# Nanobody substitutions against a Bacteroides DUF4177 domain-containing protein

The target is a DUF4177 domain-containing protein from Bacteroides, possibly just one domain of it.

Target sequence: MRKVLFIFVLMSLALSAHAQLRTVYCEMIGTGSPSGRSIKISFDFGEQKYYYKASSDNQIVDADGEVIDFSSMIDALNYMANRGWKLHTAFSAAVKGQGGAETYRYILFKEIGNGESIMDGIRLLGEYKQEQKEEKERKQAAEDTKKSGWDDVYK

Starting nanobody, numbered sequentially along the chain: QVQLVESGGGSVQPGESLRLSCQASGRDISDFAMAWYRQAPGKQRELVARIYTDGVATYGDSAWGRFTISRDNTRNTVYLQMTSLNVEDTAVYYCNGQRLGGLFNAETLSYWGRGTQVTVSS

Predicted complex (target, then binder):
Amino acid sequence: MRKVLFIFVLMSLALSAHAQLRTVYCEMIGTGSPSGRSIKISFDFGEQKYYYKASSDNQIVDADGEVIDFSSMIDALNYMANRGWKLHTAFSAAVKGQGGAETYRYILFKEIGNGESIMDGIRLLGEYKQEQKEEKERKQAAEDTKKSGWDDVYK
Amino acid sequence: QVQLVESGGGSVQPGESLRLSCQASGRDISDFAMAWYRQAPGKQRELVARIYTDGVATYGDSAWGRFTISRDNTRNTVYLQMTSLNVEDTAVYYCNGQRLGGLFNAETLSYWGRGTQVTVSS
């Protein structure tokens, strides 16, 4: 009986994990010029919460909050692959009126589990700026609380 | 083949801290994305934190601002520092390792530990 129950519990856990996956997509957008230095790469995760008006704010930052200067679309694609994203399709188009500049668009996809963020392992510059603002506000609030508690204890 | 063994669980009171450890053996985890998941009774397993091979960490909503994931590849170990614990953090905590990669439909290898119980009660 205990062995049968143990096997059933293990099988149930495996089935639960599989049943909770969903497919999500993002667009990786590169703009570059034959006469220019490099490609600028922005990301659209299809959610308003992760879409910023300034296109520079839709670039990925590293752990220190610096925008990552990807050397190519493939460099950025490998960065995304390390986070589980896979290439669905890719295309390019000339940017009208930009003297030979091209826009490169890669559609990526991955499966994510229940409660996992589409942004897992990725921070946009706009998101980083918002997190820094919120952290500053939390530190100020905690400082104010500590100050109040201190006064109460040492009155 | 990779074996993951969690430790550091236990019973604590609200507001206290715990540090979970996950020791890996069999393979070097430097190429793995490592994660902590948890499952409370009657609830679905949820992501607590993940750390990628380049050191970037992400957190589930319940862990934001209170928990810190870290890795020490030389010791083949992953940690979860939990602070400001509350009763809702009571769960079995599981270590997970995933070898992510491949640009097209490549199979992802995933390994799980047995879990360690964390109980927060007043």
């Amino acid at each position: 009986m205990r062995k049968v129950l143990f096997i059933f519990v293990l099988m149930s856990l495996a089935l639960s994990a599989h049943a909770q996956l969903r497919t999500v997509y993002c667009e990786m957008i590169g703009t570059g010029s034959p006469s220019g230095r490099s490609i600028k790469i922005s990301f659209d995760f299809g959610e308003q919460k992760y879409y910023y008006k300034a296109s520079s704010d839709n670039q990925i930052v590293d752990a220190d909050g610096e925008v990552i200067d990807f050397s190519s679309m493939i460099d950025a694609l490998n960065y995304m692959a390390n986070r589980g994203w896979k290439l669905h399709t890719a295309f390019s188009a000339a940017v009208k009126g930009q003297g030979g500049a091209e826009t490169y668009r890669y559609i990526l996809f991955k499966e994510i589990g229940n409660g996992e963020s589409i942004m897992d392992g990725i921070r946009l510059l706009g998101e980083y700026k918002q997190e820094q603002k919120e952290e500053k506000e939390r530190k100020q609030a905690a400082e104010d609380t500590k100050k109040s508690g201190w006064d109460d204890v040492y009155k | 083949q990779v074996q993951l063994v969690e430790s550091g669980g236990g019973s604590v009171q609200p507001g206290e801290s715990l540090r979970l450890s996950c020791q890996a053996s069999g393979r070097d985890i430097s190429d793995f994305a490592m994660a902590w998941y948890r499952q409370a009774p009657g609830k679905q397993r949820e992501l607590v934190a993940r750390i990628y091979t380049d050191g970037v960490a992400t957190y589930g909503d319940s862990a934001w601002g209170r928990f810190t994931i870290s890795r020490d590849n030389t010791r083949n170990t992953v940690y979860l520092q939990m602070t400001s614990l509350n009763v809702e953090d009571t769960a079995v905590y599981y270590c997970n390792g995933q070898r992510l990669g491949g640009l097209f439909n490549a199979e992802t290898l995933s390994y799980w530990g047995r879990g360690t119980q964390v109980t927060v009660s007043s």

All structures and binding effects here are computed predictions that only experiments could confirm.

## Aspartate 54 to leucine

Changing the nanobody's aspartate 54 to leucine is expected to hurt. In the starting design, our first baseline, this CDR2 residue forms a salt bridge with the target's Arg83. Leucine has no charge to offer the arginine, a likely reason for the setback, although the mutant cannot be placed reliably on the target. Asp54 stays.

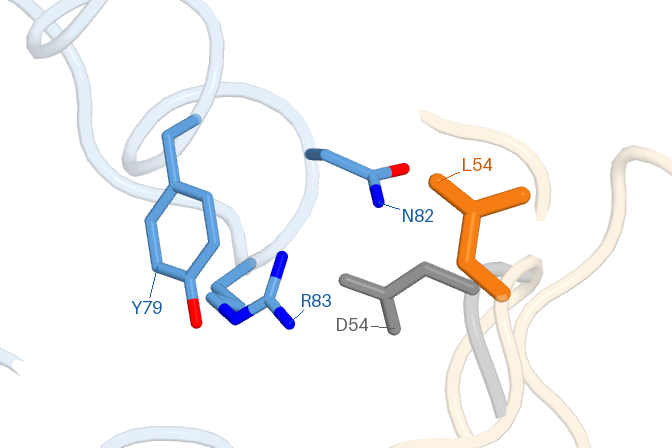
Aspartate 54 to leucine, laid onto the earlier pose near target Tyr79, Asn82 and Arg83, with the old side chain gray, the new one orange and the target blue. In every panel, a dashed line is a polar contact in that particular model; the text counts only contacts that most of the models share.

## Leucine 100 to isoleucine and leucine 103 to phenylalanine

This CDR3 mutant is inferior by the score and is dropped. In the baseline, Leu100 rests against the target's Arg83, while Leu103 touches target Leu77 and shares a backbone hydrogen bond with target Leu87. Both replacements remain hydrophobic, so shape may be the difficulty. With no dependable model of the complex, neither substitution can be singled out.

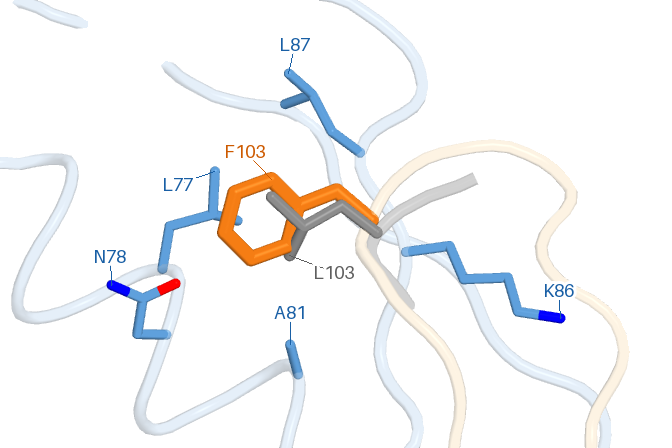
Leucine 103 to phenylalanine, with target Leu77, Asn78, Ala81, Lys86 and Leu87.

## Threonine 58 to valine and phenylalanine 104 to asparagine

Together these substitutions are expected to hurt, so the baseline stands. Thr58 in CDR2 lies against the target's Asp120 and hydrogen bonds to it, and Phe104 in CDR3 contacts target Leu87. Valine removes a hydroxyl, and asparagine trades an aromatic ring for a polar amide. The mutant's binding position is uncertain, and the old contacts alone do not establish the cause.

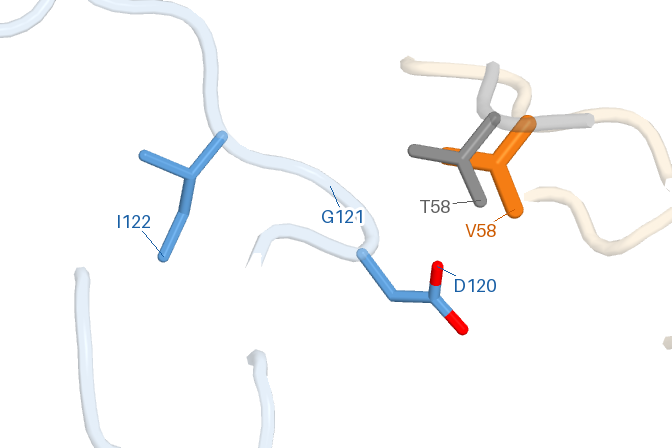
Threonine 58 to valine, beside target Asp120, Gly121 and Ile122.

## Valine 56 to asparagine and leucine 103 to isoleucine

By the score, this mutant is far inferior, and it is discarded. Val56 in CDR2 normally sits against the target's Gly121, a contact that may suit a polar amide less well. Isoleucine at 103 moves the side-chain branch next to the backbone that bonds with target Leu87. Either could be disruptive, but no trustworthy arrangement emerges to settle it.

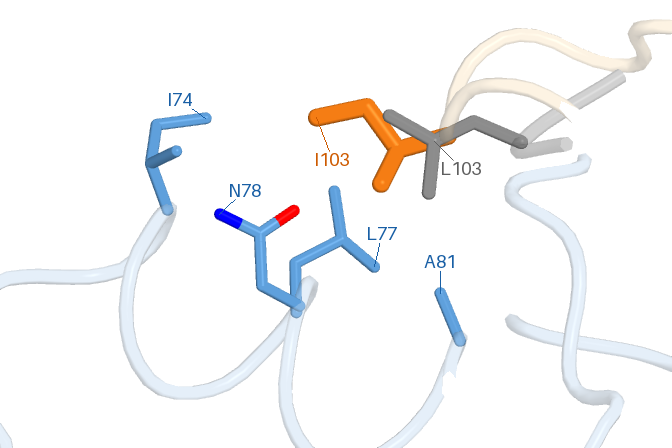
Leucine 103 to isoleucine, with target Ile74, Leu77, Asn78 and Ala81.

## Arginine 50 to lysine and tyrosine 52 to phenylalanine

These conservative CDR2 substitutions are expected to hurt and are not kept. Arg50 forms salt bridges with the target's Glu116 and Asp120. Tyr52 lies against target Arg83, Asp120 and Gly121, hydrogen bonding to both the side chain and backbone of Asp120.

Lysine keeps the charge but loses arginine's broad bonding group, and phenylalanine keeps the ring but loses the hydroxyl. The mutant's placement is unresolved, though the result suggests that precise polar contacts matter around target Asp120.

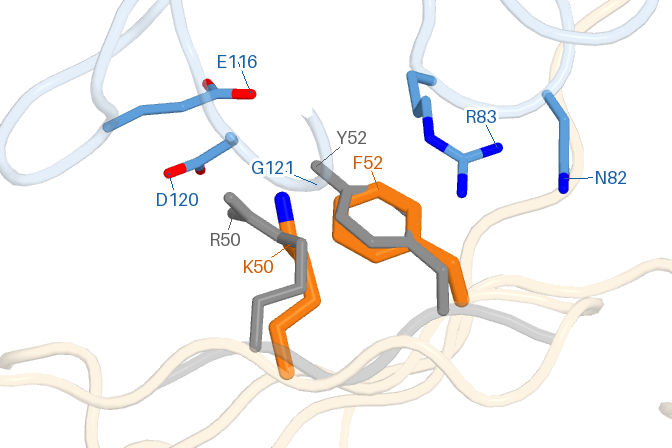
Arginine 50 to lysine and tyrosine 52 to phenylalanine, with target Asn82, Arg83, Glu116, Asp120 and Gly121.

## Leucine 103 to proline

On its own, leucine 103 to proline is expected to help, and the mutant becomes the baseline. Pro103 keeps the contact with the target's Leu77 and adds one with Ala81 on the same helix. The backbone hydrogen bond to target Leu87 survives, presumably through the carbonyl, since proline has no backbone NH. Its compact ring probably fits this nonpolar patch well and may also steady CDR3.

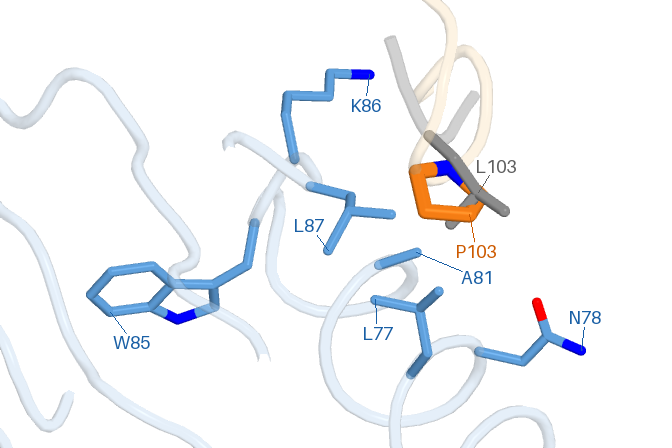
Leucine 103 to proline, with target Leu77, Asn78, Ala81, Trp85, Lys86 and Leu87.

## Threonine 58 to serine and phenylalanine 104 to serine

The double serine mutant is about level by the score, leaving the baseline in place. Ser58 keeps threonine's contacts with the target's Asp120 and adds a hydrogen bond to the backbone of Gly121. Ser104 gives up the contact with target Leu87.

The nanobody also shifts. Its Leu47 gains a backbone hydrogen bond with target Asn114, and Val56 meets target Ala63. Meanwhile, Tyr37 and Thr53 lose their hydrogen bonds to target Glu116 and Asn82, respectively, and Leu100 leaves target Gly84. Gains and losses may cancel, and the Phe104 ring appears dispensable in this setting.

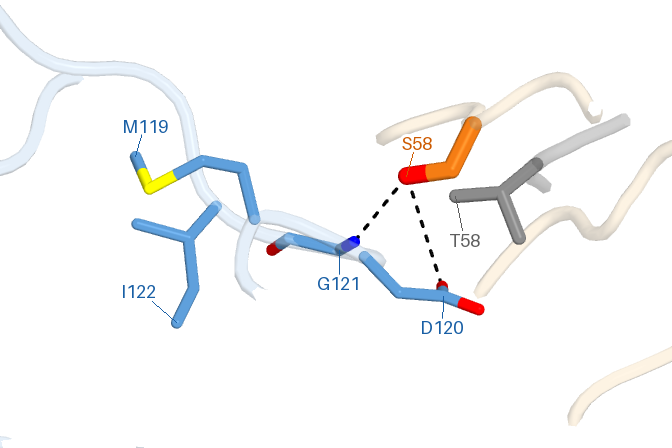
Threonine 58 to serine, near target Met119, Asp120, Gly121 and Ile122.

## Threonine 58 to tyrosine and asparagine 105 to aspartate

This pair proves superior by the score, and both substitutions are carried forward. Tyr58 lacks threonine's hydrogen bond to the target's Asp120 but lies against both that residue and Ser117. In CDR3, Asn105 has no stable contact, whereas Asp105 hydrogen bonds through its backbone to target Lys86. The nanobody's Tyr52 also regains its bond to the Asp120 backbone.

Wider coverage of the target's loop may outweigh the lost hydrogen bond, though this mutant alone cannot apportion the credit.

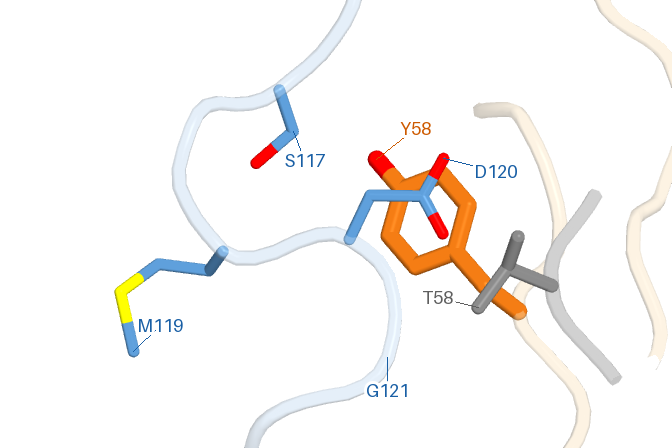
Threonine 58 to tyrosine, with target Ser117, Met119, Asp120 and Gly121.

## Tyrosine 58 to histidine and aspartate 105 to asparagine

Little change is expected from these substitutions, so Tyr58 and Asp105 remain. His58 still rests on the target's Asp120 but no longer reaches Ser117, and the restored Asn105 loses the bond to target Lys86. Neither lost contact seems essential. Since the score holds with the original residue back at 105, a ring at 58 may explain much of the preceding gain.

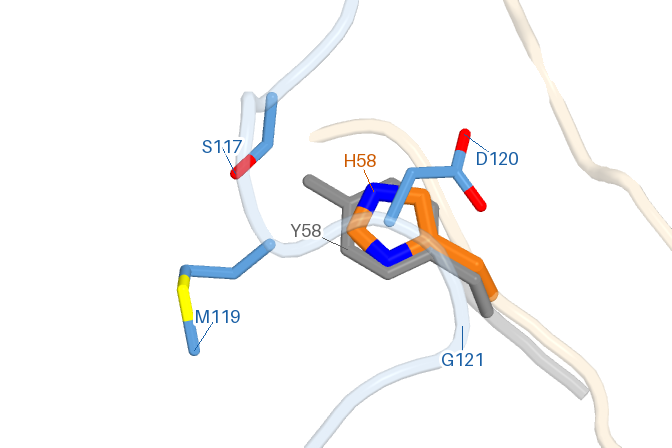
Tyrosine 58 to histidine, with target Ser117, Met119, Asp120 and Gly121.

## Glycine 101 to proline

Glycine 101 to proline is expected to hurt, and glycine is retained. Both residues only graze the target's Ala81 and Lys86, so the contacts do not explain the result. One possibility is that this part of CDR3 needs backbone angles that come easily only to glycine.

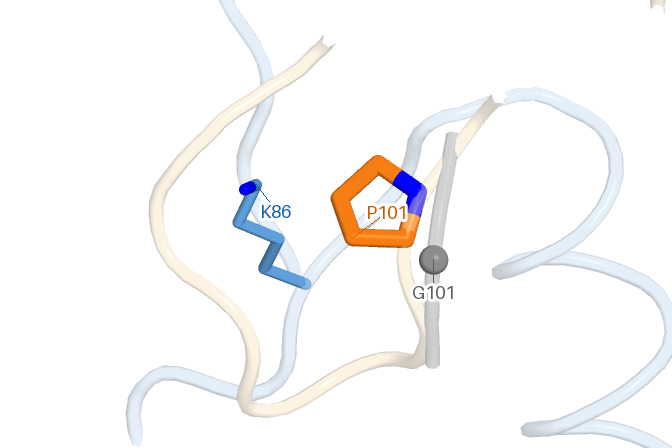
Glycine 101 to proline, near target Lys86.

## Arginine 50 to histidine

The score ranks this mutant far inferior, so Arg50 stays. In the current baseline, the arginine forms a salt bridge with the target's Asp120. His50 touches target Glu116 and Asp120 and hydrogen bonds to the latter, but it is shorter and mostly uncharged, and the salt bridge disappears.

The nanobody's Tyr52 also loses its bond to the Asp120 backbone, and Leu100 comes away from target Arg83. Arginine's charge and geometry probably help hold the surrounding interface together.

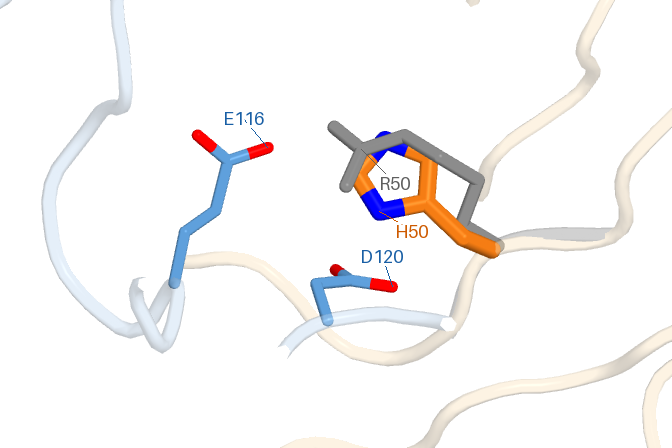
Arginine 50 to histidine, with the old binder laid onto the new pose beside target Glu116 and Asp120.

## Glycine 101 to tyrosine and glycine 102 to phenylalanine

Replacing both glycines with aromatic residues is expected to hurt badly, and the mutant is set aside. In the baseline, Gly101 skims the target's Ala81 and Lys86, and the Gly102 backbone hydrogen bonds to Lys86. The large rings may crowd the target or distort the loop, but the model offers no reliable complex in which to check.

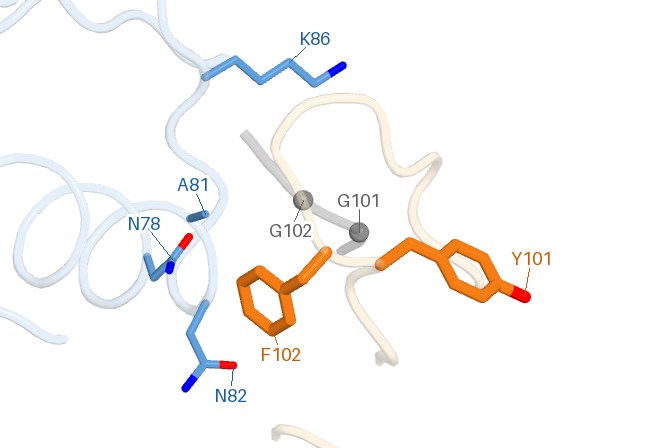
Glycine 101 to tyrosine and glycine 102 to phenylalanine, with target Asn78, Ala81, Asn82 and Lys86.

## Tyrosine 52 to glutamine

This single substitution is far inferior by the score, and Tyr52 is kept. The tyrosine spans the target's Arg83, Asp120 and Gly121 while hydrogen bonding to Asp120. Glutamine can make hydrogen bonds but lacks the broad, rigid ring, and the mutant finds no convincing place on the target. The position probably benefits from ring and hydroxyl together.

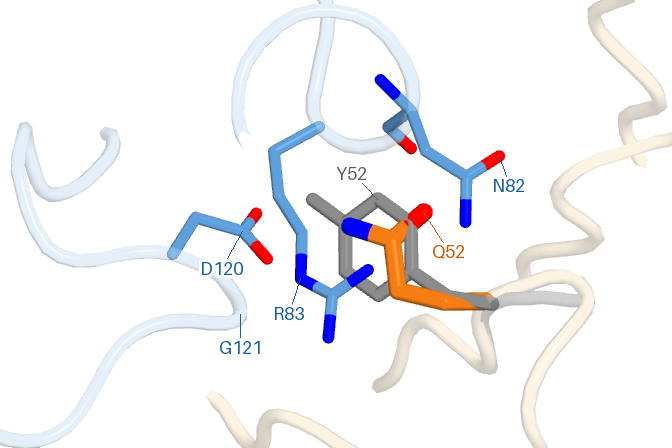
Tyrosine 52 to glutamine, laid onto the earlier pose with target Asn82, Arg83, Asp120 and Gly121.

## Leucine 100 to phenylalanine and alanine 106 to glutamate

These CDR3 substitutions are expected to help, and both enter the baseline. Phe100 keeps leucine's contacts with the target's Arg83 and Gly84 and extends to Asn82, although the backbone hydrogen bond from position 100 to target Lys86 is lost. Where Ala106 has no lasting contact, Glu106 bonds through its backbone to Lys86, and nanobody Asp105 ceases to do so. Val56 also gains a contact with target Ala63.

The larger ring may cover the end of the target's helix better, and an acid may suit the lysine's surroundings, though no salt bridge appears there. The two contributions cannot be separated.

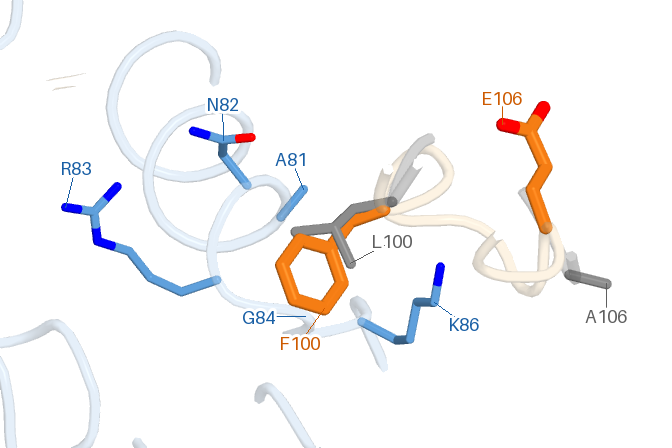
Leucine 100 to phenylalanine and alanine 106 to glutamate, with target Ala81, Asn82, Arg83, Gly84 and Lys86.

## Glycine 55 to asparagine and glutamate 107 to arginine

A mutant with both substitutions is expected to hurt substantially and is not adopted. Gly55 in CDR2 brushes the target's Ala63, but Asn55 makes no stable contact. In CDR3, Glu107 has no regular partner, and Arg107 only just reaches target Asn82.

The nanobody moves, breaking its Val56 contact with target Ala63 and its Glu106 bond to target Lys86. Altered loop shape or the charge reversal could be responsible. Even residues with little direct contact can apparently influence how the binder sits.

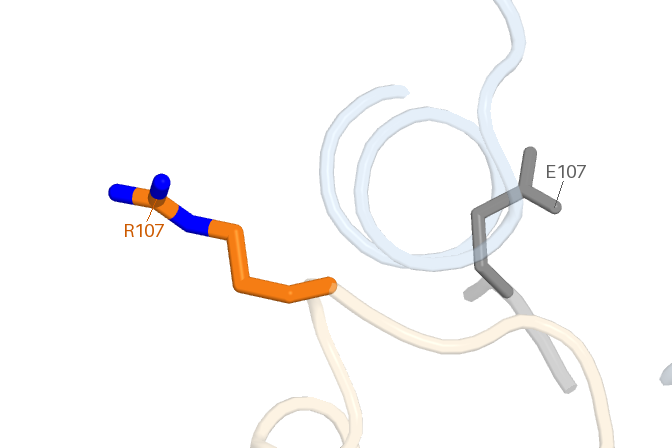
Glutamate 107 to arginine, with the old binder laid onto the new pose and no target residue close enough to draw.

## The final design and what the target favors

The best design carries leucine 103 to proline, threonine 58 to tyrosine, asparagine 105 to aspartate, leucine 100 to phenylalanine and alanine 106 to glutamate. It is far superior to the start by the score, with moderate confidence in its predicted interface.

Final nanobody: QVQLVESGGGSVQPGESLRLSCQASGRDISDFAMAWYRQAPGKQRELVARIYTDGVAYYGDSAWGRFTISRDNTRNTVYLQMTSLNVEDTAVYYCNGQRFGGPFDEETLSYWGRGTQVTVSS

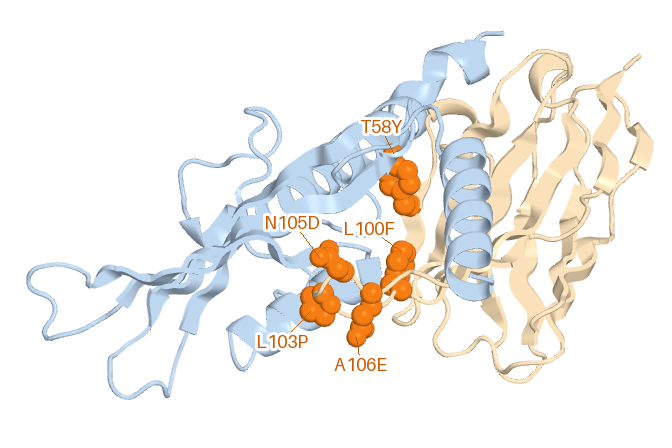
The whole final complex, with the target pale blue, the nanobody pale orange and the side chains that differ from the start as orange spheres.

Around the target's Asp120 and Arg83, the predictions favor a precise set of CDR2 side chains: arginine at 50 to pair with Asp120, aspartate at 54 to pair with Arg83, and tyrosine at 52 to span both. A ring at 58, tyrosine or histidine, appears to suit the surface of Asp120. Supporting contacts come from Val56 on target Ala63 and Gly121, and from the hydrogen bonds of Thr53 to target Asn82 and framework Tyr37 to target Glu116.

In CDR3, the predictions favor a compact proline at 103 against target Leu77 and Ala81, glycines at 101 and 102, and backbone hydrogen bonds to target Lys86 and Leu87. Phenylalanine at 100 and glutamate at 106 are favored as a pair, while 104 and 105 look more tolerant.

The changes to avoid, on these predictions, are removing the charge at 50 or 54, replacing Tyr52, and stiffening or enlarging the CDR3 glycines. Asparagine at 55 combined with arginine at 107 is also disfavored, even though both sit at the margin of the interface.